The target is the PsbP C-terminal domain-containing protein from Chloracidobacterium.

Target sequence: MASDLRASAFSPGPDLAKAFRWGALAWLGLWLLMAPAPAQSGRQRERPDEKPRGGFELVSAEGGFRVRLPRGFEQPKREESSNGAVVVFTSAAANETACQVAVRTFARPELGNATADQVMDAARDALLRPYRGAIEQEDSYVVQGHPARAVFFSGARGDKAVFGRVDFIFASPRLYQLAIVATFPVELDRDDVQRFFESFTLLNP

Starting nanobody, numbered sequentially along the chain: QVQLVESGGGLVQAEGSLRLSCLVSGDIFSKYAVGWYRQAPGKQREFVARITRDGSTYYADSVRGRFTISKDNSKKTLYLQMGSLQPEDTAVYYCRLRSYKNYWGQGTQVTVSS

In silico complex, binder last:
């Protein structure tokens, strides 16, 4: 019997493939990974005598979510696509570590009859492509009744190894993408990085 | 149901060695990355070491070269060989199975006296 390759054979139709061309805005957060935060962005950062601080709580009423960033990430920068269908929040921290939260709102024709898994597979493959990423681990789960996926990956940007975790949550017609990407793999093992993924909450489930 | 049970902690003199074990119940041990964390009194829990499904290892800088993580898939057991122990290594050590959510053991105390 020939080796079974059919589990990976799905190719998205033209409308779904077109939906995952994120343009420059979708890739901007990934590019920020390679541009380290050279210094704190002002005097509002860590002071020695302050109480321990949690990360920024990002609340987006328009995106319908909240999430708490890990400690050491700056206040996120918001960008959106020209038609407003994609909104991306990006933040950087020390040690060449970047955080992204993205919301894609699909028009119904773009989705067609695609399943949540097909949408998330297409998004995963689109994210991994510029890194030539390899999946180390992939889990399926549920957030507030919605299909979700956690993808742990490794790859490269130029000559540097990169390591990441990206979670997808499909609350039709929206796809949420949460990512931490770093050049030092131990950054992904921080306890507050785990809390970032766990803190994601849909506001209108 | 996944359970993680640590053992092998105890009191040890500085520069000594200790080997921790974590037995993982369930069929998922070989499918996920597994690792060790620790929490000292008054501090946040911190990463120590991880071994991936494919056997790649990662260490916190504070333990690199002194600690060795390993696993035995047939015994569903994760190990941490700790050498050159210092008082700063005193903590409760937790076994972790990495998933979209984390599975944690109850922890085992390691105390390094000077």

All structures and binding effects described here are computed predictions, not measurements.

The first candidate carries Y58D in the binder's CDR2, where the tyrosine rests against target P185. The replacement is predicted to leave binding about the same. The shorter aspartate only grazes P185. Binder Y32 gains contact with target D139, while the framework loses some contacts with target D189 and D191. The ring at position 58 appears dispensable here, but removing it brings no advantage, so the starting nanobody remains the working design.

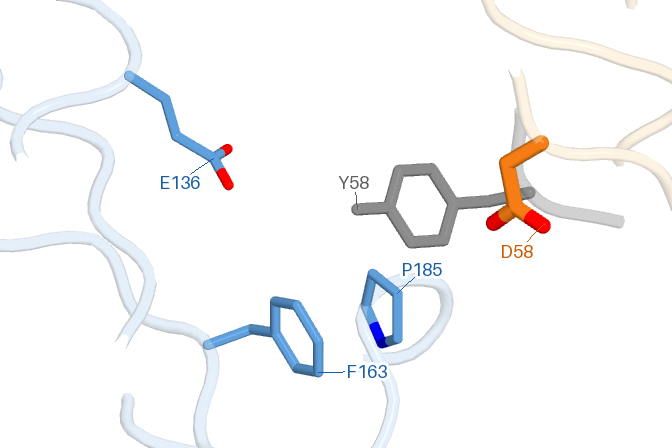
Y58D beside target E136, F163 and P185, with the old side chain in gray, the new one in orange and target residues in blue. These views use one predicted model apiece and draw its polar contacts as dashes; the description keeps to bonds found in a majority of the models.

The next candidate combines A33S in CDR1 with Y100W in CDR3. A33 makes a backbone hydrogen bond to target Q137. Y100 makes backbone hydrogen bonds to target D139 and R165 and lies against D139 and Y141. The pair is predicted to diminish binding greatly and is dropped. The nanobody can no longer be placed reliably on the target. The larger indole may fit poorly, but its effect cannot be separated from that of the serine.

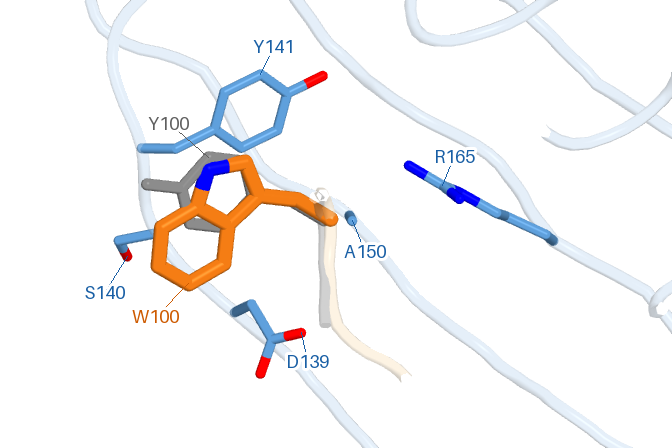
Y100W with target D139, Y141, A150 and R165.

Y100N alone exchanges the ring lying against target D139 and Y141 for a small polar amide. This is predicted to diminish binding, and the working design keeps its tyrosine. No dependable bound structure emerges. Asparagine retains the backbone groups needed for hydrogen bonding, so the likely cost is the lost aromatic surface against target Y141.

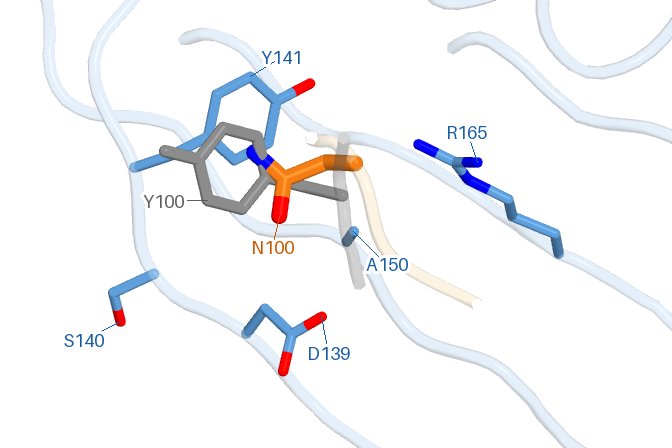
Y100N with target D139, Y141, A150 and R165.

Two adjacent CDR3 residues change in K101P and N102S. K101 only brushes target E198, while N102 sits against target Q194. Together the replacements are predicted to diminish binding sharply, and neither is kept. Their contacts are uncertain. Proline restricts the backbone and could distort the loop, and serine offers Q194 less surface, so either might contribute.

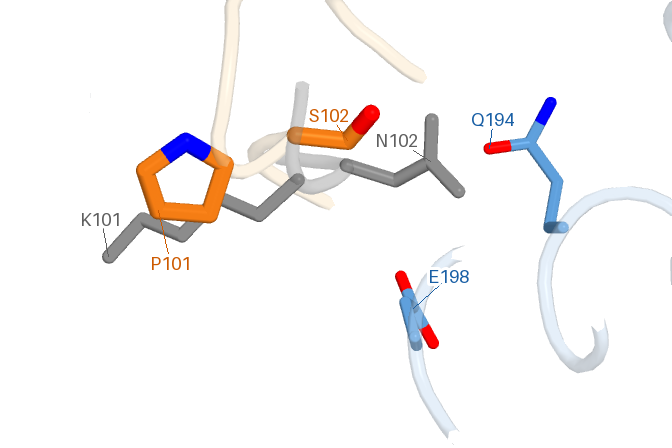
K101P and N102S near target Q194 and E198.

Another candidate pairs Y32W in CDR1 with Y100L. The tyrosine at 32 lies against target Q137, and the one at 100 against target D139 and Y141. The combination is predicted to diminish binding severely, leaving the working design unchanged. With no trustworthy placement to inspect, crowding by tryptophan and loss of the flat ring at 100 are both plausible causes.

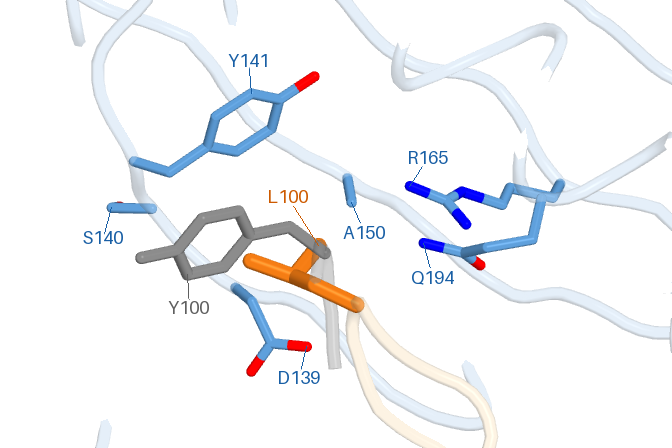
Y100L among target D139, Y141, R165 and Q194.

K101R exchanges one positive side chain for another at the CDR3 position that grazes target E198. It is predicted to boost binding and enters the working design. The arginine also makes only glancing contact with E198, so the contacts do not explain the gain. Its broader charged group may suit the acidic neighborhood.

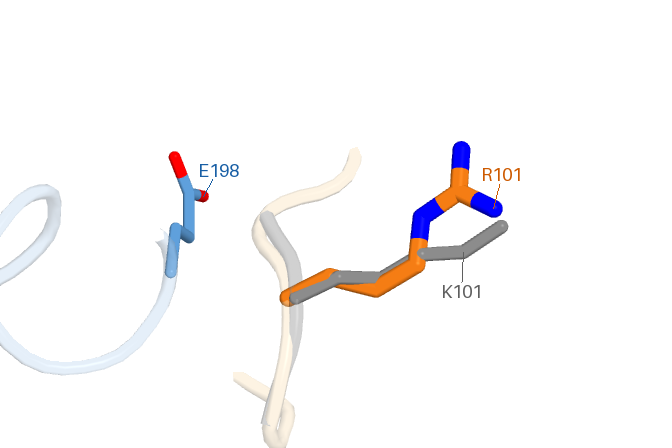
K101R beside target E198.

On this background, R98N shortens and neutralizes a CDR3 residue that lies against target F152 and makes a backbone hydrogen bond to target Q137. The replacement is predicted to diminish binding greatly, and R98 stays. The candidate has no reliable binding orientation. Asparagine probably cannot reach F152 as arginine does, and it removes a positive charge near target E136, which forms a salt bridge with R98 in the starting design.

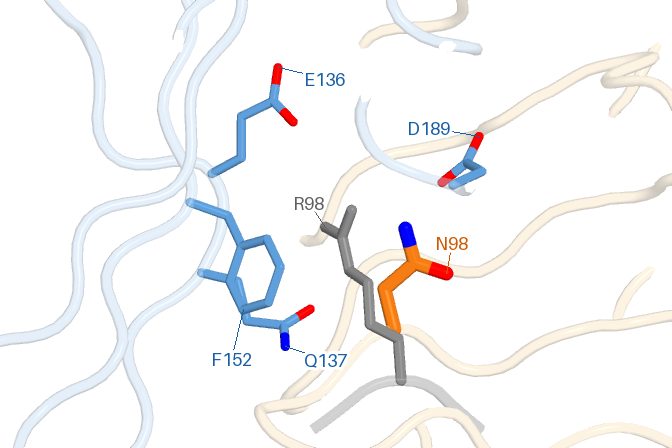
R98N with target E136, Q137, F152 and D189.

Y32L and Y58W replace the CDR1 tyrosine touching target Q137 and the CDR2 tyrosine touching target P185. This candidate is predicted to diminish binding steeply and is set aside. Its position on the target is unresolved. Leucine may be a poor partner for the polar Q137, or tryptophan may be too bulky beside P185. Tolerance of a smaller residue at 58 does not imply room for a larger one.

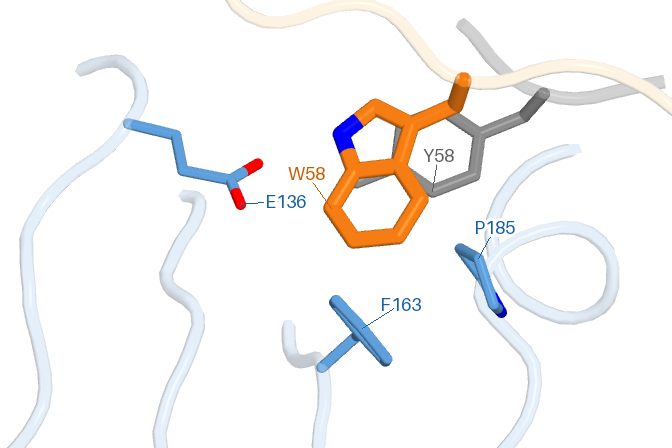
Y58W near target E136, F163 and P185.

R98K and Y100F are both conservative replacements in CDR3. The first keeps the charge of the residue lying against target F152, and the second keeps the ring against target Y141 while removing its hydroxyl. The pair is predicted to diminish binding greatly and is not adopted. No convincing complex is obtained. Lysine lacks arginine's flat guanidinium group, which could matter against F152, although this candidate alone cannot assign the loss to either replacement.

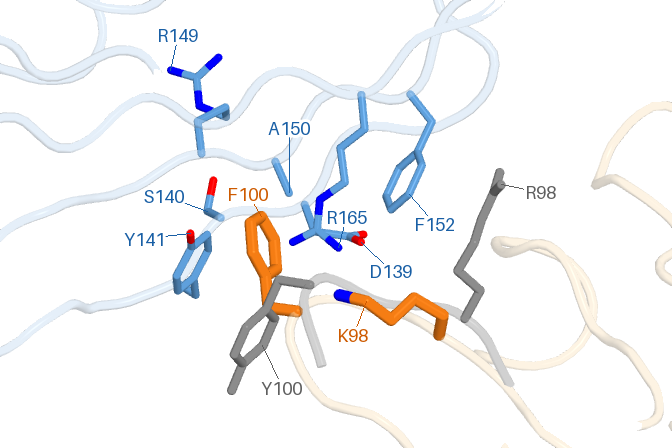
R98K and Y100F, overlaid on the working design's pose, with target D139, Y141, F152 and R165.

The following candidate joins Y100F, at the contact with target Y141, to N102R. In the working design, N102 hydrogen bonds to target Q194. These replacements are predicted to diminish binding by a wide margin and are discarded. The new contacts cannot be read with confidence. A long arginine may not fit where the compact amide meets Q194, but its effect is entangled with that of the phenylalanine.

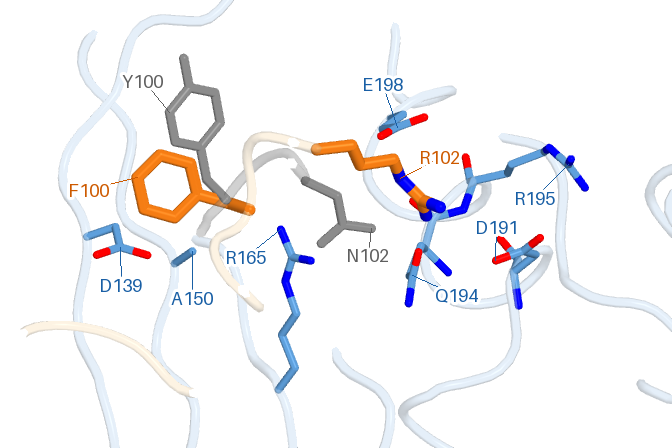
Y100F and N102R, overlaid on the working design's pose, with target D139, R165, Q194 and E198.

In CDR1, I28T changes a residue with no persistent target contact, and Y32H changes the ring resting on target Q137. Together they are predicted to boost binding, and both join K101R in the working design. H32 still lies against Q137 and adds a hydrogen bond to target D139, while binder R98 gains a hydrogen bond to Q137. A compact polar ring plausibly suits these polar strand residues. T28 has no lasting contact either, but an indirect contribution through the loop cannot be excluded.

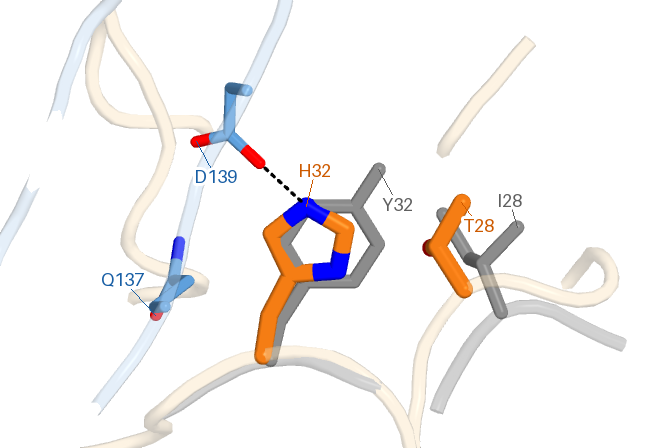
Y32H and I28T with target Q137 and D139.

H32T and A33Y then alter neighboring CDR1 positions. H32 touches target Q137 and hydrogen bonds to target D139, and A33 makes its backbone hydrogen bond to Q137. The candidate is predicted to diminish binding sharply, so H32 and A33 remain. T32 hydrogen bonds to Q137 and Y33 to target E136, but the earlier contacts at both positions disappear, as does a salt bridge from binder R98 to E136. The new hydrogen bonds apparently fail to repay the loss of ring packing and backbone pairing.

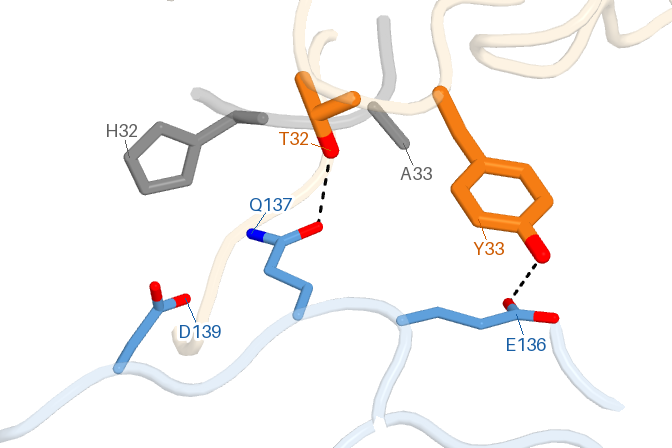
H32T and A33Y beside target E136, Q137 and D139.

Y100G removes the side chain that lies against target Y141, at a position now making backbone hydrogen bonds to target D139, R165 and Q194. It is predicted to diminish binding severely and is rejected. The nanobody finds no well-defined placement. As with asparagine, the missing ring is a likely cause, and glycine's flexibility may also loosen the backbone that makes those bonds.

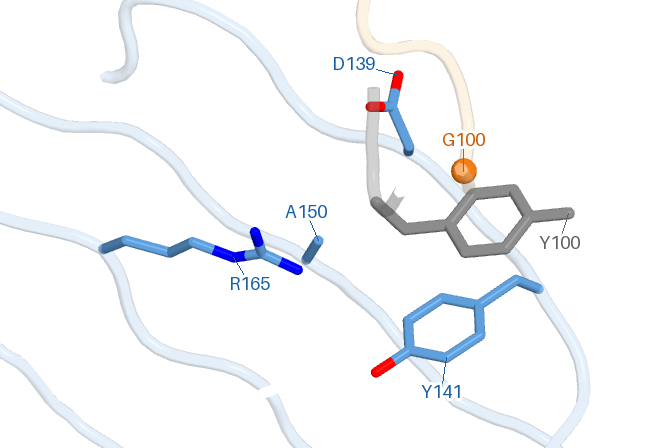
Y100G, overlaid on the working design's pose, with target D139, Y141, A150 and R165.

R53Y in CDR2 is next combined with N102D in CDR3. R53 hydrogen bonds to the backbone of target E136, and N102 rests on target Q194. The pair is predicted to diminish binding greatly and is not carried forward. Y53 lies against E136 without the hydrogen bond, and D102 still touches Q194 but brings a negative charge close to target E198. Binder H32 gains packing against target D139, and binder Y37 trades its hydrogen bond to the backbone of target D189 for one to the side chain. Binder R45 loses its salt bridge with target D191, and binder F47 its contact with D189. Both replacements make the binder less positive against an acidic surface, which probably contributes to the loss.

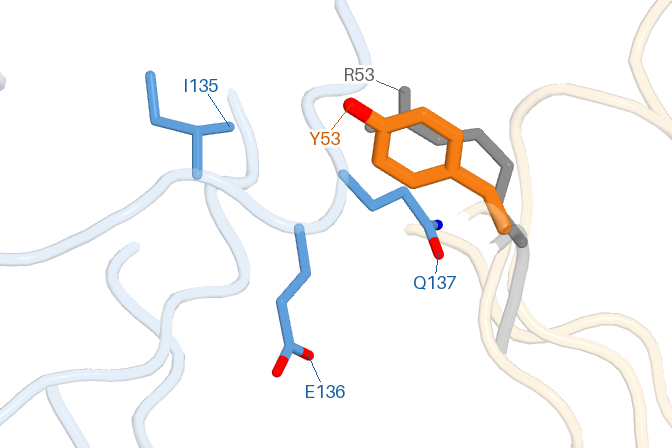
R53Y with target I135, E136 and Q137.

Another candidate couples D54S in CDR2 with Y100F. D54 has no consistent target contact, whereas Y100 lies against target Y141 and makes backbone hydrogen bonds to target D139, R165 and Q194. The combination is predicted to boost binding, and both replacements enter the working design. F100 keeps the contact with Y141 and the bonds to R165 and Q194, and S54 makes no regular contact. The bond to D139 and the salt bridge between binder R98 and target E136 are lost, so the contacts do not account for the gain. Removing a negative charge may help, though neither replacement is tested alone. Since phenylalanine is accommodated here, R98K and N102R become the likelier causes of the earlier losses involving Y100F.

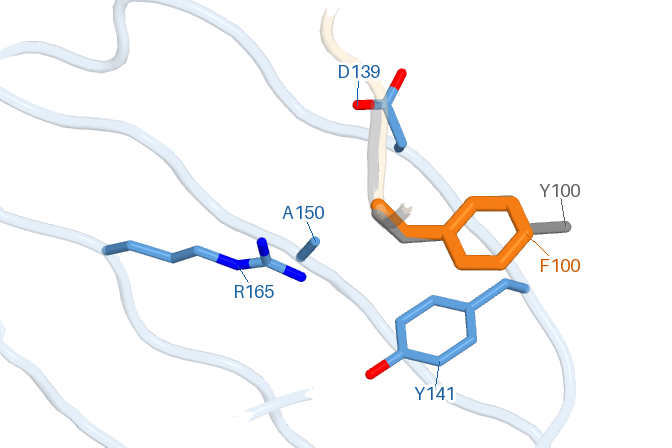
Y100F with target D139, Y141, A150 and R165.

This working design is the best overall. It carries I28T, Y32H, D54S, Y100F and K101R, which together are predicted to boost binding greatly over the starting nanobody, and its interface is modelled with confidence.

Final sequence: QVQLVESGGGLVQAEGSLRLSCLVSGDTFSKHAVGWYRQAPGKQREFVARITRSGSTYYADSVRGRFTISKDNSKKTLYLQMGSLQPEDTAVYYCRLRSFRNYWGQGTQVTVSS

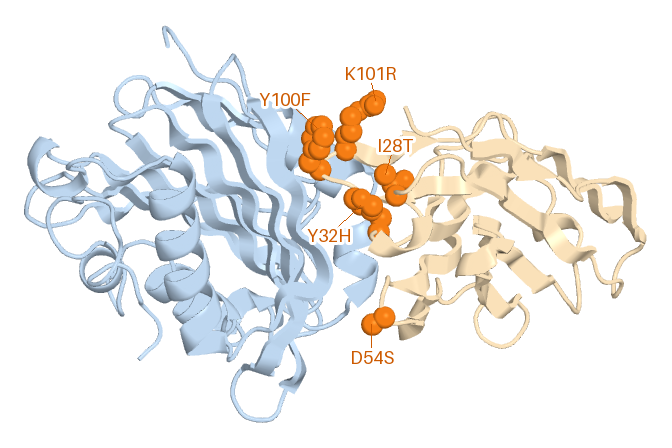
The final complex, with the target in pale blue, the binder in pale orange and side chains that differ from the start as orange spheres.

The predictions favor a binder that meets this acidic surface with positive charge, backbone hydrogen bonds and well-placed rings. CDR3 supplies the clearest requirements. Binder position 98 favors arginine, reaching target F152 and bonding to Q137, and position 100 favors phenylalanine or tyrosine against target Y141. Arginine is preferred to lysine at 101, and every candidate that replaces the asparagine at 102, beside target Q194, fares poorly, though always with a second replacement. In CDR1, the favored arrangement against target Q137 is histidine at 32 next to a small alanine at 33.

The rest of the modelled interface rests largely on residues that are never varied, so their importance is inferred from structure alone. Binder R50 and R96 form salt bridges with target D189, binder R45 pairs with target D191, and the framework aromatics Y37 and F47 engage the target helix around V186 and D189. Binder Y58 touches target F163 and P185, but aspartate is tolerated there in the starting design.

The predictions argue most directly against shortening and neutralizing R98 or removing the ring at 100. With less certainty, because the evidence comes from paired replacements, they also discourage lysine at 98, tryptophan at 32, 58 or 100, loss of the ring at 32, a bulky residue at 33, proline at 101, and a negative charge next to target E198.